Sequence variants of a nanobody modelled against a toxin-antitoxin repressor

The target was the cytotoxic translational repressor of a toxin-antitoxin stability system.

Target sequence: MAKEKFKVIIVPSFQKEIERIKEKKQLEMIFKSIEKIEKMGKNAIKLLHVRDKYILGEIKFMNPPYRLYVIVNQEDEKFYVVRWEHKEKQQKVINQLTEKLEYAFESGIKNIMELFSH

Starting nanobody, numbered sequentially along the chain: EVQLVESGGGLVQPGGSLRLSCAASGFTDGSLYMYWVRQAPGKGLEWVSEIDLLDVLSKYPQSVRGRFTISRDNAKNTLYLQMNSLRPEDTAVYYCAKNEESLVTYSGSVETLVRGQGTLVTVSS

Modelled complex:
């Protein structure tokens, strides 16, 4: 039985972010990570926060020491790639993403694409 | 509405080369992935190549690997397929294709992709 691929979505703010990256090695790391998520789903990421409605996770790199941040919608299992950032800002990024998600779900806003449109 | 227009097909001898082009319009963000697919006479659609938004990674089935090269020019919204060392079994209508949603990865089967009317490539001695 052929294994179906998981859906991965690049949010609009992230598309703008990667268009500004000049280093080809970083772009390769990002697109290879998207492929890994397509094949493995949640097994491709380290789970940081697990909630009823969403999961916040990351893929970690050592050289260069960057993190790819991913949000999983628990209702439809879609994976949203939202941020690429150096490890030294890791806690700040996790706090910012968590605050944005908690506000959105408390307010009844369920559209992750719209949440990260700018 | 998305519009895809293929061009560059024609008659070529075995061992020859062709370069296909695809003009794309009707979407504001670039497609995360674009594809070439083909349909040989009497057969179904076959995936031929895939390229990501920034032309960083490309993929090919073994039947064309080393002979075909996909590329894209995002400033012109144009997709290309360079076909070298052509064989009679490469005879087909070639289509460029994309997912219906521009920022989404793979959607399952080649039949669900948005594609143009195609351009005919005939490889014959």
């Amino acid at each position: 039985m052929a294994k179906e691929k998981f859906k991965v979505i690049i949010v609009p703010s992230f598309q703008k972010e990667i268009e500004r990256i000049k280093e080809k090695k970083q772009l390769e790391m990002i697109f290879k990570s998207i492929e890994k998520i397509e094949k493995m789903g949640k097994n491709a990421i380290k789970l940081l926060h697990v909630r009823d409605k969403y999961i916040l996770g990351e893929i970690k790199f050592m050289n260069p020491p960057y993190r790819l941040y991913v949000i999983v919608n628990q209702e439809d299992e879609k994976f949203y790639v939202v941020r690429w950032e150096h490890k030294e800002k890791q806690q700040k990024v996790i706090n910012q993403l968590t605050e944005k998600l908690e506000y959105a779900f408390e307010s009844g806003i369920k559209n992750i694409m719209e949440l990260f449109s700018h | 509405e998305v519009q895809l227009v293929e061009s560059g097909g024609g008659l070529v001898q075995p061992g020859g080369s062709l370069r296909l082009s695809c003009a794309a319009s009707g979407f504001t963000d670039g497609s995360l992935y674009m594809y070439w697919v083909r349909q040989a006479p009497g057969k179904g659609l076959e995936w031929v190549s895939e390229i990501d938004l920034l032309d960083v990674l490309s993929k090919y089935p073994q039947s064309v690997r080393g002979r075909f090269t996909i590329s894209r020019d995002n400033a012109k919204n144009t997709l290309y397929l360079q076909m070298n060392s052509l064989r009679p079994e490469d005879t087909a209508v070639y289509y460029c294709a994309k997912n219906e949603e521009s920022l989404v990865t793979y959607s399952g089967s080649v039949e669900t992709l948005v594609r143009g009317q195609g351009t005919l490539v005939t490889v014959s001695s």

All structures and effects on binding were computed, and none was tested by experiment.

(1) Carrying D29Y/V104N, the nanobody was predicted to be a weaker binder than the starting design. D29 in CDR1 had grazed target Q15, while V104 in CDR3 had rested against target K7 and I9. The variant could not be placed reliably, so neither edit could be singled out, and the start remained the running best.

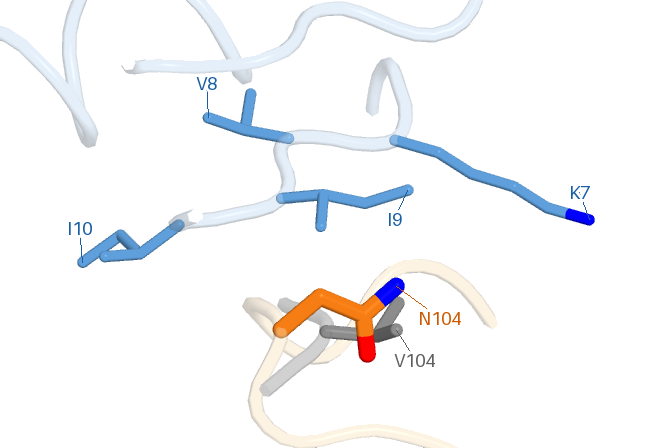
V104N beside target K7, V8, I9 and I10, with the old side chain gray, the new one orange and target residues blue. Here and below, any dashes link polar atoms that lie close in one sampled model; the text goes by what most predictions agree on, which may be fewer bonds.

(2) D52Y/L103V yielded a binder expected to grip the target less firmly than the running best. D52 in CDR2 had lain against the target's helical residue F31. L103 in CDR3 had hydrogen-bonded backbone to backbone with target I10 and packed against P12 and Q15. No dependable pose emerged, although crowding by tyrosine or the shorter reach of valine might explain the loss.

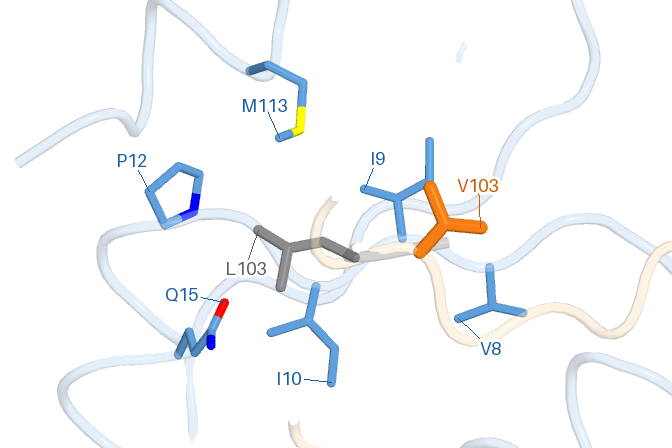
L103V with target I10, P12, Q15 and their neighbours.

(3) With V104S, predicted binding came out stronger than for the running best, and the edit was carried forward. Valine had packed against target K7 and I9, whereas serine only brushed K7, V8 and I9. Binder E101 gained a salt bridge to target K7, and binder T105 lost its hydrogen bond to target E38. The smaller side chain may have given the lysine room to pair with the glutamate.

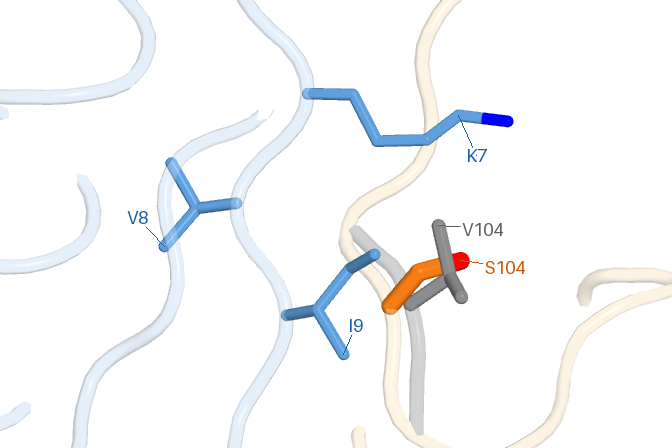
V104S beside target K7, V8 and I9.

(4) With S104I, modelled binding weakened sharply, and serine was retained. Isoleucine restored the packing against target K7 and I9, and the bond from binder T105 to target E38 returned. However, binder E101 lost its salt bridge, and binder L54 lost contact with target F31. Hydrophobic bulk at 104 thus seemed to cost more elsewhere than it supplied locally.

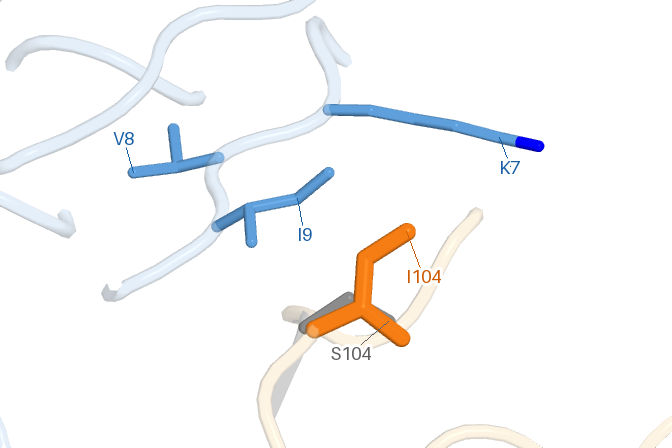
S104I beside target K7, V8 and I9.

(5) V56M/L57R was evaluated for its effect on binding, and the prediction was strongly unfavorable. Both CDR2 residues had lain along a target helix, V56 against L27, E28 and F31, and L57 against F31 and K32. The variant had no trustworthy pose. Methionine may have been too long, or arginine may have brought positive charge too near target K32.

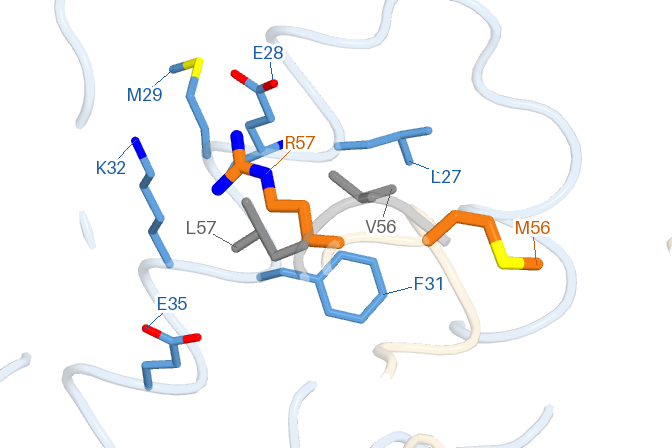
V56M/L57R laid onto the earlier design's pose, with target L27, E28, F31, K32 and E35.

(6) Upon L32T/E101D, the complex was predicted to form less readily than with the running best. L32 in CDR1 had packed against target I10 and F31, and E101 in CDR3 had paired with target K7. Neither replacement held a steady contact, plausibly because each was shorter. New packing of binder L53 against target F31 and a renewed bond from binder T105 to target E38 did not compensate.

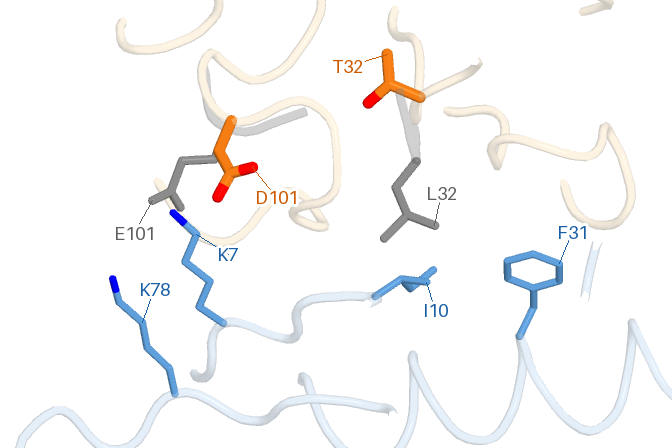
L32T/E101D with target K7, I10, F31 and K78.

(7) Carrying Y33L, the nanobody was expected to be a far weaker binder than the running best. Y33 in CDR1 had made only glancing contact with target F31 and I34, and the leucine variant could not be positioned with confidence. Such light contacts did not explain so large a loss, though the aromatic ring may have supported the binder's own loops.

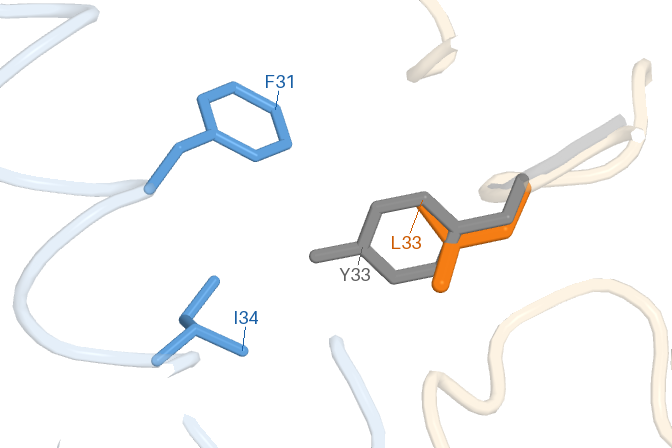
Y33L near target F31 and I34.

(8) L103F yielded a binder modelled to hold the target much less firmly than the running best. The CDR3 leucine had sat among target I10, P12 and M113, with its backbone bonded to that of I10. No reliable arrangement was found for phenylalanine, whose rigid ring may have been too large to fit while preserving the backbone pairing.

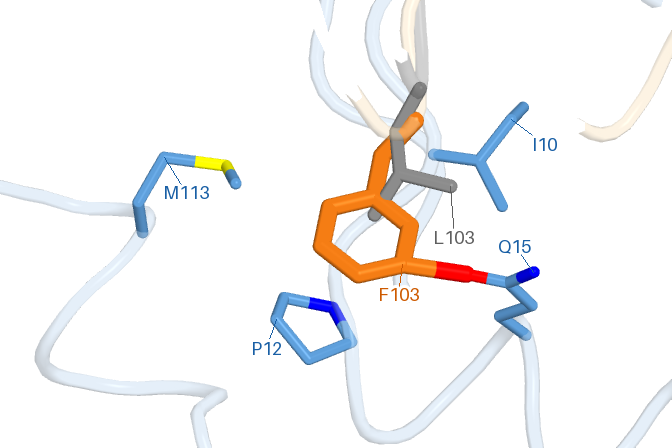
L103F among target I10, P12, Q15 and M113.

(9) With L54F/T105I, computed binding came out far weaker than for the running best. L54 in CDR2 had filled a hydrophobic patch formed by target I18, L27 and F31. T105 in CDR3 had hydrogen-bonded to the backbone of target V8 through both main chain and side chain, while packing against V8 and E38. The new pose was uncertain, but isoleucine lacks threonine's hydroxyl, and phenylalanine may have overfilled the patch.

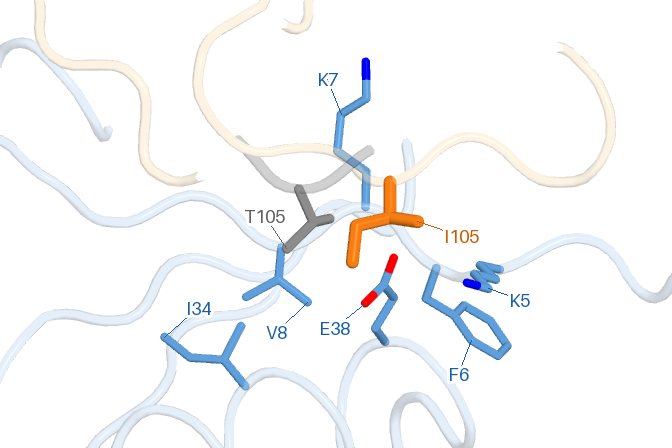
T105I laid onto the earlier design's pose, with target K5 to V8, I34 and E38.

(10) With G30S/Y106F, predicted binding improved, and both edits joined V104S in the running best. Before and after, position 30 in CDR1 only skimmed target Q15, and position 106 in CDR3 only skimmed target E38. Binder D29 lost a backbone hydrogen bond to target Q15. These contacts did not account for the gain, which could not be assigned to either edit.

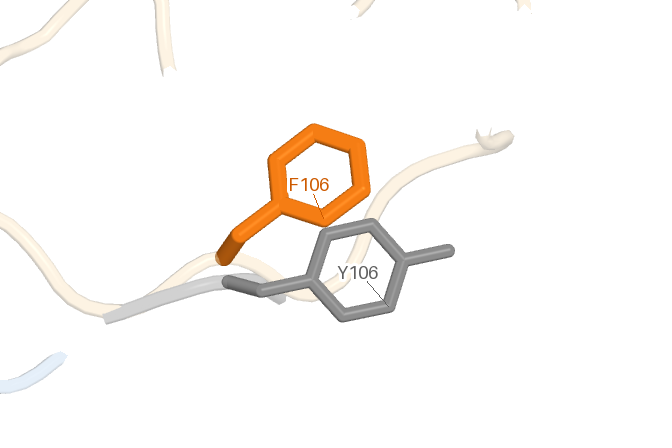
Y106F, with no target residue close enough to be drawn.

(11) V56I/T105W was assessed next, and its computed effect on binding was strongly unfavorable. Binder V56 had rested on target L27, E28 and F31, and binder T105 had bonded to the target strand at V8. No credible pose was obtained. Tryptophan removed the hydroxyl and added considerable bulk, making it the likelier cause, although the milder edit at 56 was not tested separately.

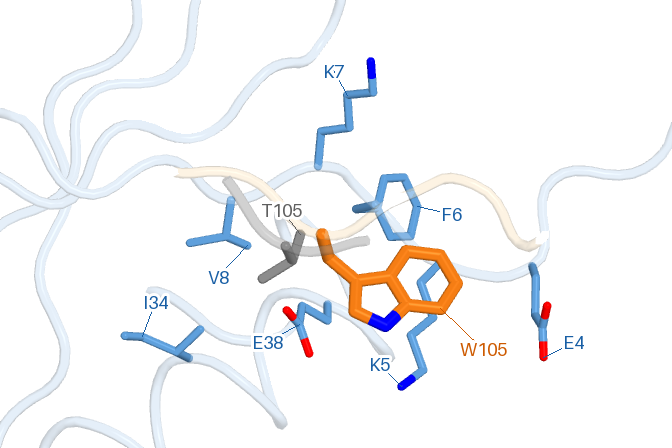
T105W with target E4 to V8, I34 and E38.

(12) Upon S30Q, the complex was expected to form about as readily as with the running best, which kept serine. Glutamine, like serine, made only marginal contact with target Q15. This suggested that the CDR1 position lay at the rim of the interface, with room for a longer polar side chain.

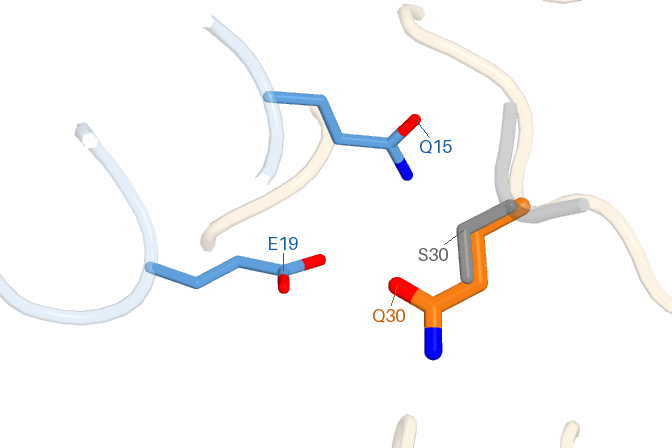
S30Q near target Q15 and E19.

(13) Carrying L54F/T105I, now alongside G30S/Y106F, the nanobody was again predicted to bind far more weakly than the running best. Binder L54 had contacted target E19 as well as I18, L27 and F31, and binder T105 had kept its bonds to target V8. The pose was again unresolved, consistent with the same problem of added bulk or a missing hydroxyl.

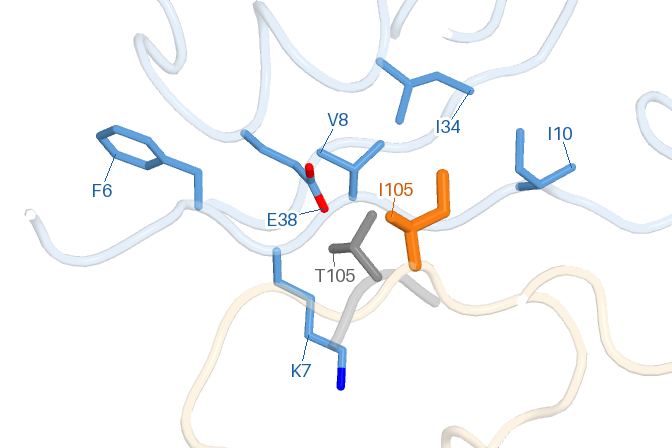
T105I with target F6, K7, V8, I10, I34 and E38.

(14) L32Y yielded a binder expected to grip the target far less firmly than the running best, and it was set aside. The CDR1 leucine had lain against target I10 and F31, whereas the tyrosine variant could not be placed with any certainty. With the rest of the loop unchanged, the larger, more polar ring may not have been accommodated.

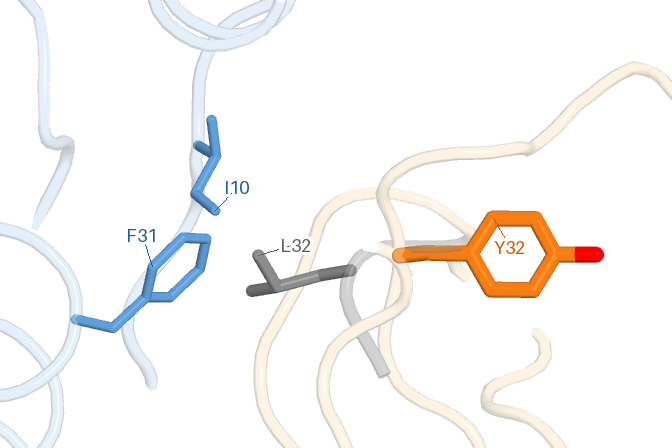
L32Y beside target I10 and F31.

(15) With S30N/S107R, modelled binding came out much weaker than for the running best. Asparagine at 30 grazed target Q15, as serine had. In CDR3, S107 had touched target K5, while arginine hydrogen-bonded to the K5 backbone and lay along K5, F6 and K7. Binder T105 also regained its bond to target E38. The added contacts did not explain the loss, though placing a positive charge beside the target's lysines may have been costly.

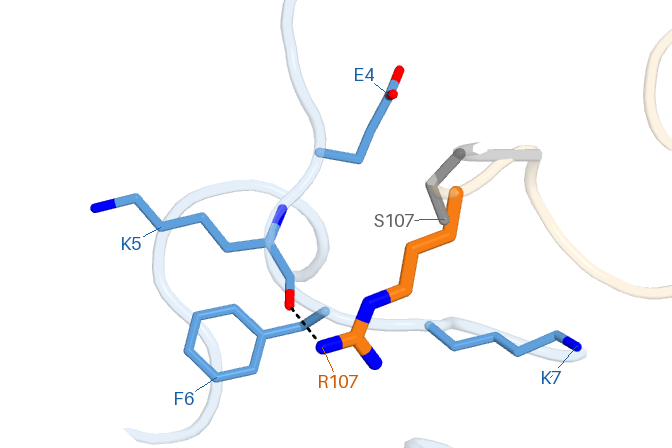
S107R beside target E4, K5, F6 and K7.

(16) With D29F/L32Y, predicted binding improved greatly, and the variant became the running best. In CDR1, D29 had brushed target Q15 and L32 had packed against target I10 and F31, yet neither new aromatic residue kept a steady target contact. Instead, binder S31 gained a hydrogen bond to target Q15, and binder L53 settled against target I10. Binder L54 and L103 lost their packing against target L27 and I10, respectively, and binder E50 came near the like-charged target E38. Since L32Y alone had fared badly in the same background, D29F reversed its effect, perhaps by letting the loop rearrange. Whether D29F would have helped alone was not tested.

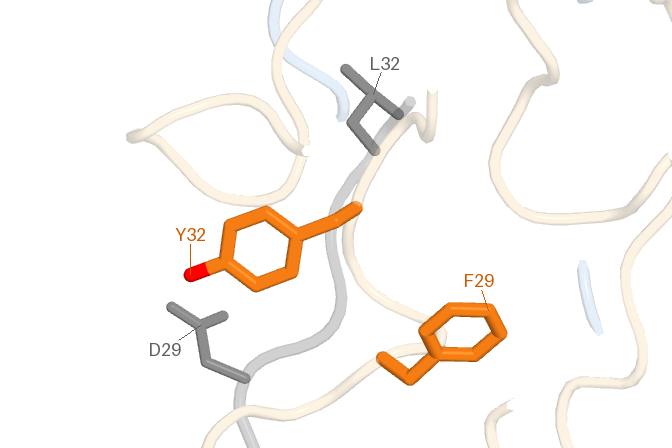
D29F/L32Y, with the old binder laid onto the new pose and no target residue close enough to be drawn.

The best design overall was variant 16, which carried D29F/G30S/L32Y/V104S/Y106F and was predicted, with a confidently modelled interface, to bind far better than the start.

Final sequence: EVQLVESGGGLVQPGGSLRLSCAASGFTFSSYYMYWVRQAPGKGLEWVSEIDLLDVLSKYPQSVRGRFTISRDNAKNTLYLQMNSLRPEDTAVYYCAKNEESLSTFSGSVETLVRGQGTLVTVSS

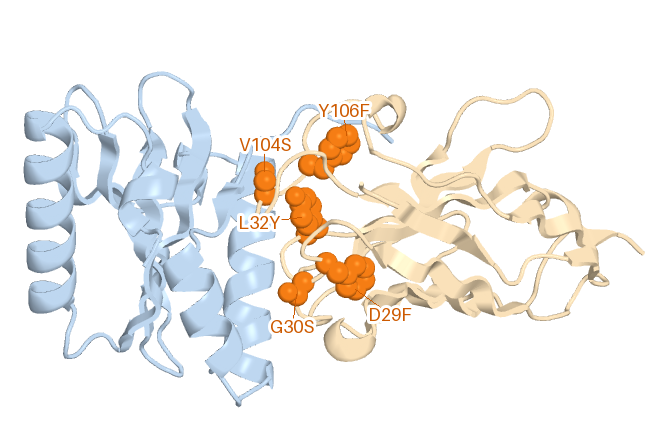
The whole final complex, with the target pale blue, the binder pale orange and side chains that differ from the start as orange spheres.

Taken together, the predictions favored a binder that paired CDR3 with the target strand at V8 to I10 and laid CDR2 across the helical surface around target F31. In CDR3, they favored leucine at 103 and threonine at 105 for the strand pairing, with a small serine at 104 and a glutamate at 101 long enough to reach target K7. In CDR2, they favored aliphatic side chains at 53, 54, 56 and 57, with D52 against target F31 and K59 forming salt bridges to target E35 and E38. In CDR1, the preferred combination retained Y33 and joined F29 with Y32, with S31 bonding to target Q15.

The predictions argued against hydrophobic bulk at binder position 104, phenylalanine at 103, leucine at 33, and Y32 without F29. Variants with larger side chains at 52, 54, 56 or 105, or arginine at 57 or 107, also fared poorly, although those edits were seen only in pairs. Extra local contacts were a poor guide to predicted binding, and the favored designs preserved the strand pairing, the salt bridge to target K7 and the hydrophobic cover over target F31.